Q: How does a small helical binder hold a surface that is strongly basic in one stretch and greasy and aromatic in another? The two make different chemical demands. The target is ribosomal RNA small subunit methyltransferase A from Nitrososphaeria, possibly one domain of it, an enzyme of the family that methylates adenines in ribosomal RNA.
Target sequence: MKNKTNLGQNFLVDEGIVKKIIKLSQIGKNDVVYEVGTGTGTLTKELCNIAKFVYSFELDSKLFEQSNKQLKFDNLKLFNLDGLNEKLNLEFDVFFSSLPYYESRRAMSWLCKKHFKRGIVLLQKDFVEKLVSKPGEKNYRAISVLTQYRFSINMLLKVSPSSFFPKPRVESLLVELLPKNSPLSQQIVNDIQFLYSFRKKTVSFVLNYFNKHYTCSFFEPELSAIASTRIAELNPIQLLWLNDTLKTNSFAKEKE
Starting binder, 64 residues: MTEKERKIQALLERFEKMVDDLEEIFDEDDDDDGDDDDDAEDFREALAYLADWFMIKLDRLLRQ

Predicted structure:
């Protein structure tokens, strides 16, 4: 049977797993749900039965048309749009998605900037390993920093590849994201990505780069304590603090 | 040359120097074979960051 999506998606077809996901989501009648990836509408239907309202986004026009004909709920609004569009400004309580690997980094970066109560996201195992990776580990990347700073990350359920059609190569994990800090600005996301591009360099190297190019001087005792530490070895709090320190010293001089 | 034009020229020279140094940093890192796709993405993200910084600074100068 040919997969009709242009995006190479894997659709959750195991009804037992669908119901377990919905139960673990703890979504209730006061929740507005933001679902990215309507797909075949299997999860969307269940969400509509339990939530206050559901916004659901499907980029594939064929899947959208099929779901739009099949899903008739007074509390549902379907969009044939990219749900991770930066210009969308809908308010919601719960983010809900089954994300392919190639969209997961963009989705997590987007979520770090949004105000909401809880995320319930089905992610491939390899990507989750990046998200929960510790400072200094190979998988520890800018998205690890941003996500661990912005959220508490809880693993709720392992989902076998056999629960999908077509069958993906690796198992998936249902992950809960609980916000623990205010949404990050786009500027902070960009700043952290820039700093992390120096992941193999020490803090002192980065300080010299900023001093050379931004006409800055750094004279804080905390900087001495981490000067010989590599960027990739800093925990999320340390890296965001470093960014704030660099930003304050370099941009303050340039704004004069 | 006006003061505005002088400031724009200085900004351009500064931007070019930042990019040249960035290229050297990532050329030195090419010896590590295990992260080639990630290194290329890191460079593109760093360059995009500098370009955005430059465009913001340039726009501010042009509006003065």
């Amino acid at each position: 049977m040919k997969n009709k999506t242009n995006l190479g998606q894997n659709f959750l077809v195991d009804e037992g797993i669908v119901k377990k996901i919905i139960k673990l989501s703890q979504i209730g009648k006061n929740d507005v749900v933001y679902e990215v990836g309507t797909g075949t509408g299997t999860l969307t239907k269940e969400l509509c039965n339990i939530a206050k309202f559901v916004y659901s986004f499907e980029l594939d026009s064929k899947l959208f048309e099929q779901s739009n004909k099949q899903l008739k709920f007074d509390n549902l609004k379907l969009f044939n749009l990219d749900g991770l569009n930066e210009k969308l400004n809908l308010e919601f309580d719960v983010f809900f998605s089954s994300l392919p690997y190639y969209e997961s980094r963009r989705a997590m970066s987007w979520l770090c900037k949004k105000h909401f109560k809880r995320g319930i996201v089905l992610l491939q195992k390899d990507f989750v390993e990046k998200l929960v990776s510790k400072p200094g580990e190979k998988n520890y990347r800018a998205i690890s920093v941003l996500t661990q700073y912005r959220f508490s990350i809880n693993m709720l359920l392992k989902v076998s590849p056999s629960s999908f059609f077509p069958k993906p190569r690796v198992e998936s994990l249902l992950v809960e994201l609980l916000p623990k800090n205010s949404p990050l600005s786009q500027q902070i996301v960009n700043d952290i990505q820039f700093l992390y591009s120096f992941r193999k360099k020490t803090v002192s190297f980065v300080l010299n780069y900023f001093n050379k190019h931004y006409t800055c001087s750094f004279f804080e005792p905390e900087l001495s304590a981490i000067a010989s530490t590599r960027i990739a070895e800093l925990n999320p709090i340390q890296l965001l603090w470093l960014n704030d320190t660099l930003k304050t010293n370099s941009f303050a001089k340039e704004k004069e | 040359m006006t003061e505005k034009e002088r400031k724009i020229q200085a900004l351009l020279e500064r931007f070019e120097k930042m990019v040249d140094d960035l290229e050297e940093i990532f050329d030195e890192d090419d010896d590590d074979d295990g992260d080639d796709d990630d290194d290329a993405e890191d460079f593109r993200e760093a360059l995009a960051y500098l370009a955005d910084w430059f465009m913001i600074k340039l726009d501010r100068l042009l509006r003065q």

A: The target's basic residues include Arg105, Lys130, Arg141, Arg199, Lys200, Lys201 and Lys212. Its aromatic ones include Phe194, Phe198, Phe205, Tyr209 and Tyr214. The starting binder lays two helices across them, joined by an acidic loop. The structures are computed, and every verdict on binding is a forecast from a scored model of the interface, not a measurement.

Q: The first step pairs two mutations on the binder's second helix, D39Y and A46D. Asp39 forms salt bridges with the target's Arg199 and Lys200, while Ala46 packs against Phe194. Would the pair likely compromise the binder's hold on the target?

A: Yes, likely compromising it, and by a wide margin in the prediction. The baseline stays as it is. The model gives no reliable placement for either new side chain, so the new contacts are unknown. A plausible reading is that Tyr39 gives up a charge that faces two basic residues, while Asp46 puts a charge beside a greasy ring. The step can't say which matters more.

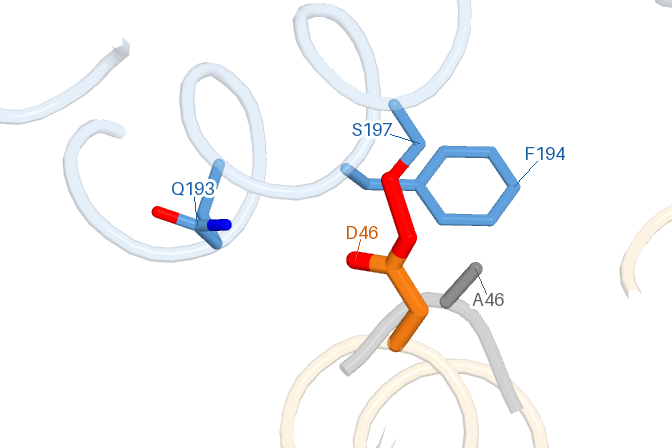
Close-up of A46D, with target residues Gln193, Phe194 and Ser197; the old side chain is gray, the new one orange and the target blue. Here and below, any dashes link polar atoms that lie close in one sampled model; some don't hold up in repeat predictions, and the text doesn't count them.

Q: Now K57E, near the end of the second helix. Lys57 forms a salt bridge with the target's Glu254. If the binder carried K57E, would its binding get stronger?

A: No, binding would stay about the same, by the prediction, and the mutation is not carried forward. Glu57 now sits near Glu254, like charge beside like charge. Elsewhere, the binder's Asp42 gains a salt bridge with Arg105 and Asp21 packs on Tyr209. Those gains may offset the lost pair.

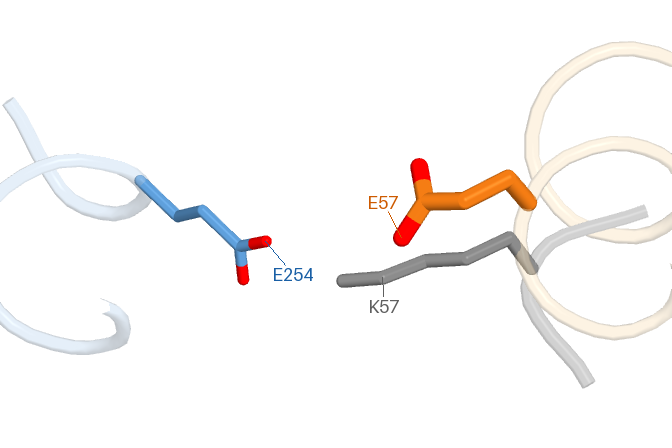
Close-up of K57E, with the target's Glu254.

Q: Next is R14W, on the first helix. The side chain of Arg14 hydrogen-bonds to the backbone of the target's His213 and forms a salt bridge with Glu254. Will Trp let the binder engage the target more strongly?

A: No, less strongly, the model predicts, so Arg14 stays. Trp14 has no dependable modelled position. The likely trouble is that Trp has no charge to offer Glu254 and far less hydrogen-bonding capacity than Arg.

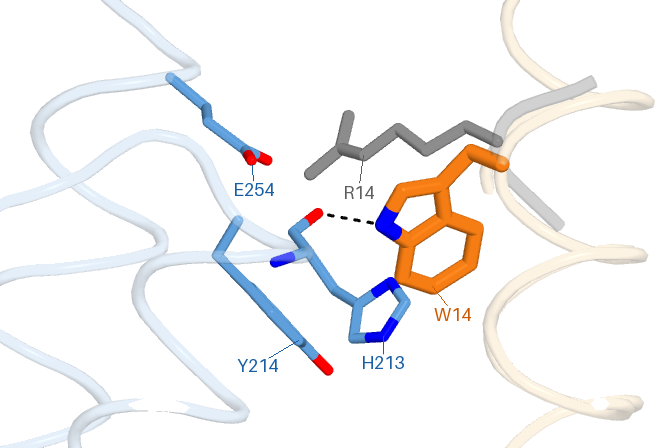
Close-up of R14W, with target residues His213, Tyr214 and Glu254.

Q: This step joins D35R, in the loop, with Y49F, on the second helix. Asp35 lies near the target's Lys138, Arg141, Arg199 and Lys200 without firm contact. Tyr49 packs on Asn190, Asp191 and Phe194 and hydrogen-bonds to Asp191. Could the pair boost binding?

A: No, the pair is predicted to weaken binding, and the baseline is unchanged. Neither new side chain is placed with confidence. Phe49 keeps the ring but lacks the hydroxyl needed for the bond to Asp191, and Arg35 brings positive charge to a positive neighborhood. Either could contribute, and the pair doesn't separate them.

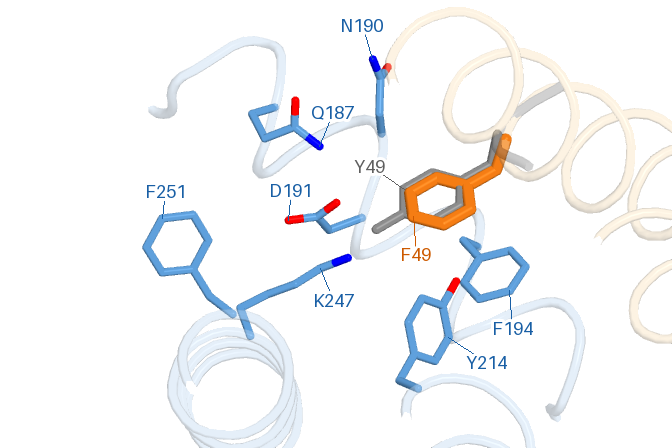
Close-up of Y49F, with target residues Gln187, Asn190, Asp191, Phe194, Tyr214, Lys247 and Phe251.

Q: G34L comes alone, in the loop between the helices. Gly34 has only a marginal approach to the target's Lys138. Does the G34L variant bind less well than the baseline?

A: No, it is predicted to bind better, and it becomes the new baseline. Yet Leu34 makes no steady contact itself. The changes are elsewhere: Asp21 packs on Tyr209, and Asp39 adds a salt bridge with Arg141. Perhaps Leu makes the loop less flexible than Gly does, but the contacts don't establish that.

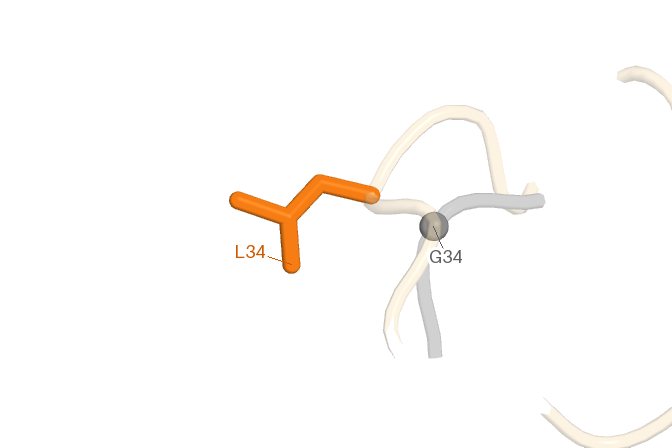
Close-up of G34L, where no target residue is close enough to be drawn.

Q: On that baseline, M18R and D38R arrive together. Met18, on the first helix, packs on the target's His213 and Tyr214. Asp38, at the start of the second, forms a salt bridge with Lys130. Would these two likely compromise the hold?

A: Yes, the prediction is a heavy loss, and neither is kept. Arg18 does well locally: it still packs on His213 and Tyr214, hydrogen-bonds to Tyr214 and pairs with Glu254. Arg38 hydrogen-bonds to the backbone of Lys138 but crowds Arg141 and Arg199, positive against positive. Arg14 also loses its bond to His213. The repulsion around Arg38 is a reasonable suspect, though the mutations are not tested apart.

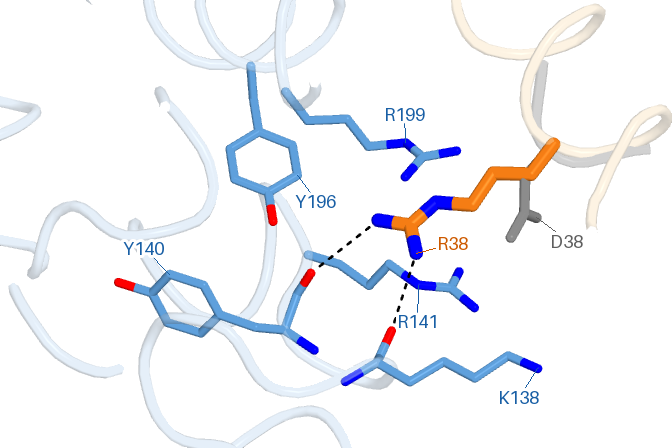
Close-up of D38R, the old binder laid onto the new pose, with target residues Lys138, Tyr140, Arg141, Tyr196 and Arg199.

Q: Two loop acids change next, D33V and D35S. Asp33 only grazes the target's Lys138 and Arg141, and Asp35 has no steady contact. If the binder carried both, would its binding get stronger?

A: No, binding would stay about the same in the model, and the baseline keeps both acids. Val33 and Ser35 make no steady contact either. Glu41 loses its salt bridge with Arg105, without a visible penalty overall. Acids that never settle against the target probably have little to lose.

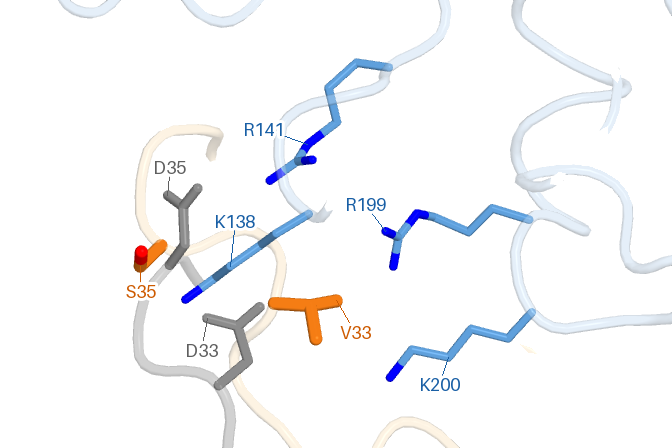
Close-up of D33V and D35S, with target residues Lys138, Arg141, Arg199 and Lys200.

Q: Y49Q tests position 49 by itself. In the current baseline Tyr49 packs on the target's Asn190, Asp191 and Phe194 and hydrogen-bonds to both Asp191 and Lys247. Will Gln let the binder engage the target more strongly?

A: No, far less strongly, by the prediction, so Tyr49 remains. Gln49 has no trustworthy placement. Gln can still hydrogen-bond, so the missing aromatic ring, which packs on Phe194 in the baseline, is the likelier cost.

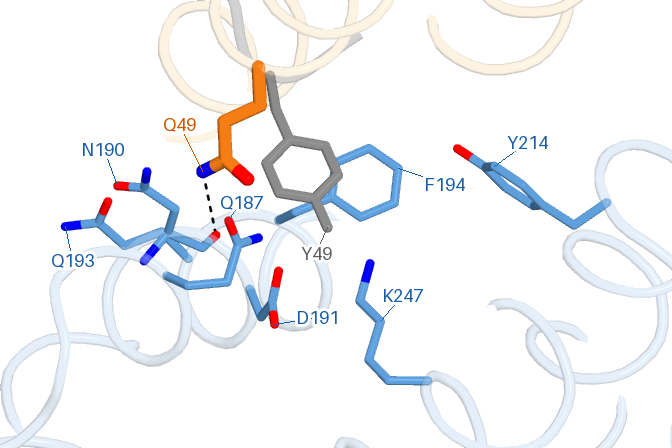
Close-up of Y49Q, with target residues Gln187, Asn190, Asp191, Gln193, Phe194, Tyr214 and Lys247.

Q: D42G and E45L now remove two acids from the second helix. Asp42 forms a salt bridge with the target's Arg141, and Glu45 forms one with Arg105. Could losing both charges boost binding?

A: No, the model predicts a severe drop in binding, and both acids stay. The new residues have no confident placement. Neither Gly nor Leu can pair with an arginine, which probably explains much of the loss, but the split between the two positions is open.

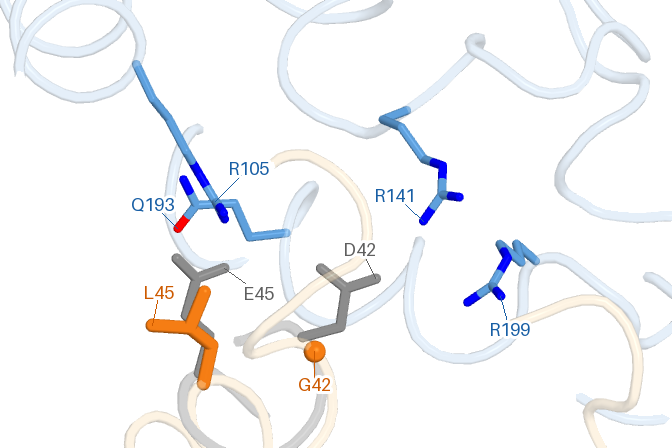
Close-up of E45L and D42G, the variant laid onto the earlier design's pose, with target residues Arg105, Arg141, Gln193 and Arg199.

Q: Three mutations come next: D21N, Y49G and L50N. Asp21 packs on the target's Tyr209, pairs with Lys212 and hydrogen-bonds to His213. Tyr49 has the contacts already described, and Leu50 packs on Phe194. Does this variant bind less well than the baseline?

A: Yes, much less well, by the prediction, and nothing is carried forward. None of the three new side chains is reliably placed. Together they remove a charge, an aromatic ring and a greasy side chain, and any of these could hurt.

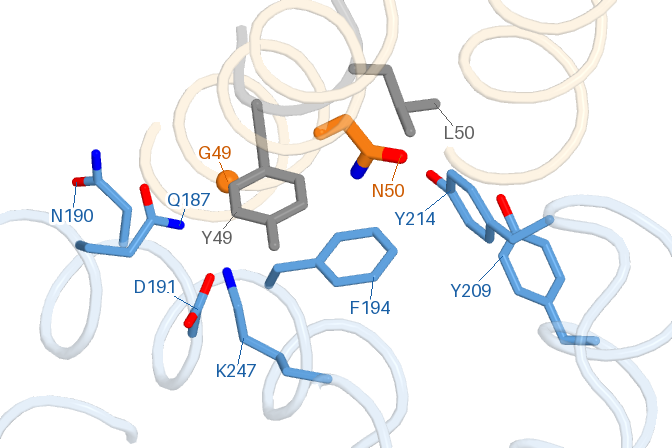
Close-up of Y49G and L50N, with target residues Gln187, Asn190, Asp191, Phe194, Tyr209, Tyr214 and Lys247.

Q: M18Q stands alone on the first helix, where Met18 packs on the target's His213 and Tyr214. Would it likely compromise the hold?

A: Yes, likely compromising it, so Met18 stays. Gln18 still packs on His213 and gains a hydrogen bond to Tyr214, but its packing there goes. Nearby, Asp21 no longer packs on Tyr209, nor Ile25 on Lys201. Asp39 trades Arg141 for Lys200. One new polar contact seems not to repay the lost packing in this setting.

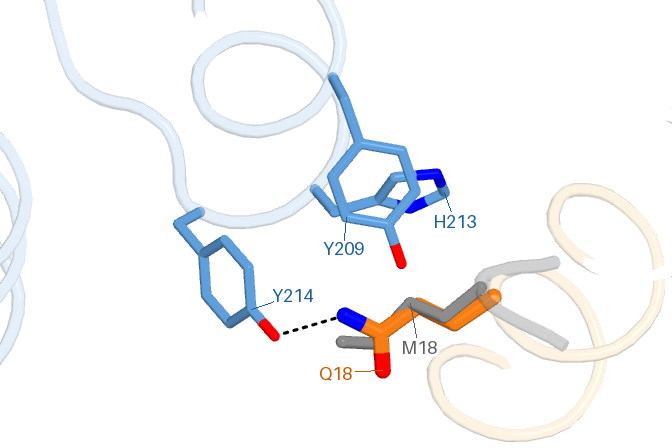
Close-up of M18Q, with target residues Tyr209, His213 and Tyr214.

Q: The next step changes three residues of the second helix: E41P, Y49L and W53F. Glu41 packs on and pairs with the target's Arg105, Tyr49 keeps its usual contacts, and Trp53 packs on Tyr214. If the binder carried all three, would its binding get stronger?

A: No, it would weaken instead, the model predicts, and the baseline holds. The whole pose shifts. Pro41 packs on Gln193, Leu49 on Asn190 and Phe194, and Phe53 on Phe210 and Lys247. Leu49 keeps some greasy contact but cannot hydrogen-bond to Asp191 or Lys247, and Pro41 has no charge for Arg105. With the pose moving too, no single mutation can be blamed.

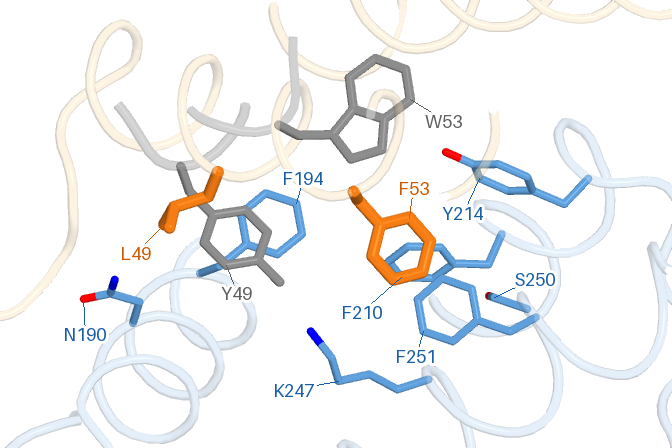
Close-up of Y49L and W53F, with target residues Asn190, Phe194, Phe210, Tyr214, Lys247, Ser250 and Phe251.

Q: D42G returns, this time without a partner. Asp42 has its salt bridge with the target's Arg141. Will Gly let the binder engage the target more strongly?

A: No, less strongly, by the prediction, and Asp42 is retained. Gly42 touches nothing steadily, while the backbone of Met18 gains a hydrogen bond to Tyr209. The missing charge opposite Arg141 is the simplest explanation, and here the mutation is isolated.

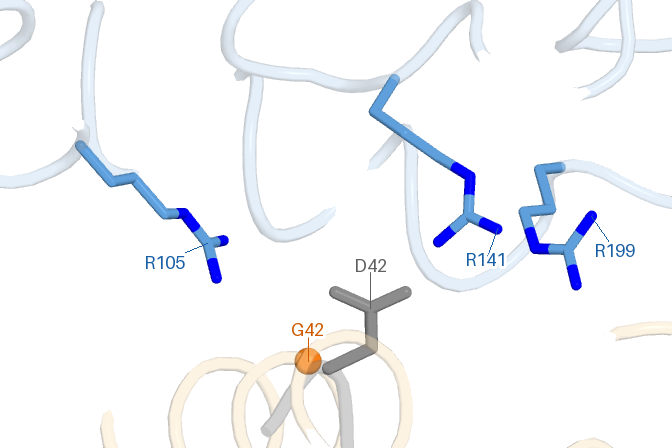
Close-up of D42G, with target residues Arg105, Arg141 and Arg199.

Q: K17D and D29Y both fall on the first helix. Lys17 comes only marginally near the target's His213, and Asp29 packs on Lys200. Could this pair boost binding?

A: Yes, the pair is predicted to boost binding, and both mutations join the baseline. Asp17 is as marginal as Lys17 was. Tyr29 does more: its side chain hydrogen-bonds to the backbone of Ser197 and packs on Arg199 and Lys200. Glu41 loses its salt bridge with Arg105. The larger, aromatic Tyr29 is the more visible source of the gain, though Asp17 is not ruled out.

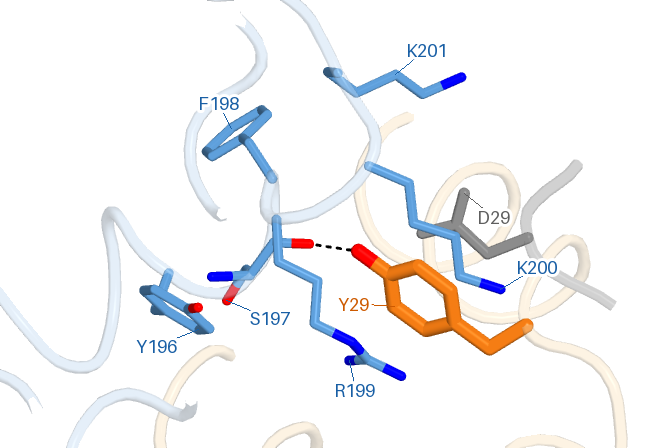
Close-up of D29Y, with target residues Tyr196, Ser197, Phe198, Arg199, Lys200 and Lys201.

Q: With those in place, R14N comes together with M18Q. Arg14 now has just its hydrogen bond to the backbone of the target's His213, and Met18 packs on His213 and Tyr214. Does this variant bind less well than the baseline?

A: No, it is predicted to bind better, and both mutations are kept. Asn14 keeps the bond to the His213 backbone, adds one to the His213 side chain and packs there. Gln18 hydrogen-bonds to Tyr209 and Tyr214 while packing on both and on His213. Gln18 makes more contacts here than it did alone, so its value may depend on its surroundings, either Asn14 or the earlier changes.

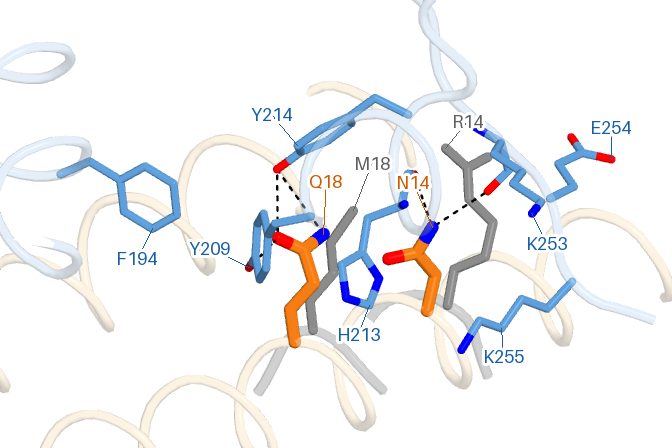
Close-up of M18Q and R14N, with target residues Phe194, Tyr209, His213, Tyr214, Lys253, Glu254 and Lys255.

Q: This step combines L22I on the first helix with K57E and R60K on the second. Leu22 packs on the target's Phe194, while Lys57 and Arg60 have no steady contact. Would the trio likely compromise the hold?

A: Unlikely; the hold would probably tighten, by the prediction, and all three are carried forward. Ile22 packs on both Phe194 and Phe198. Glu57 comes only marginally near Ala252, and Lys60 touches nothing steadily. Asn14 loses its bond to the His213 side chain but keeps the one to the backbone. The added greasy contact at Ile22 is a likely contributor, not a proven one.

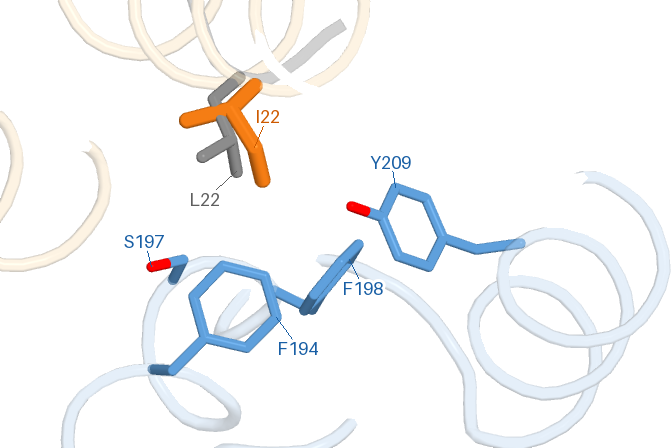
Close-up of L22I, with target residues Phe194, Ser197, Phe198 and Tyr209.

Q: Which design finishes as the overall best, and what does it carry?

A: The design from that step does, with R14N, K17D, M18Q, L22I, D29Y, G34L, K57E and R60K. It is predicted to bind far better than the starting binder.
Final binder: MTEKERKIQALLENFEDQVDDIEEIFDEYDDDDLDDDDDAEDFREALAYLADWFMIELDKLLRQ

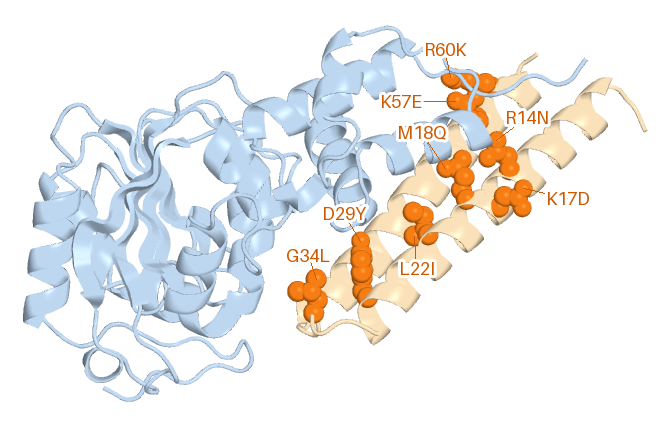
The whole final complex, target pale blue and binder pale orange, with the side chains that differ from the start as orange spheres.

Q: So what does this target want from a binder?

A: The predictions favor acids on the second helix facing the basic stretch. Asp42 has the clearest support, since Gly alone is predicted to weaken binding there. Asp38, Asp39 and Glu45 fit the same pattern, but they were changed only in company. Arginine facing this stretch looks unwise, though again only from paired mutations.

Position 49 wants Tyr, which offers both a ring for Phe194 and a hydroxyl for hydrogen bonding. Gln alone carries a large predicted cost, and Phe, Leu and Gly all appear in losing combinations. Around Phe194, small or greasy residues such as Ala46, Leu50 and Ile22 look suitable, and a charge at 46 is best avoided.

On the first helix, position 14 favors a side chain that can hydrogen-bond to the His213 backbone: Asn serves in a winning pair, while Trp alone fails in the model. Gln18 should be judged with its neighbors, because it loses in one setting and wins in another. Tyr29 looks useful beside Ser197 and Lys200, with the credit shared with Asp17. Leu34 is predicted to help on its own, for reasons the contacts leave unclear. Positions 33, 35 and 57 seem more forgiving, although Arg35 appears in a losing pair.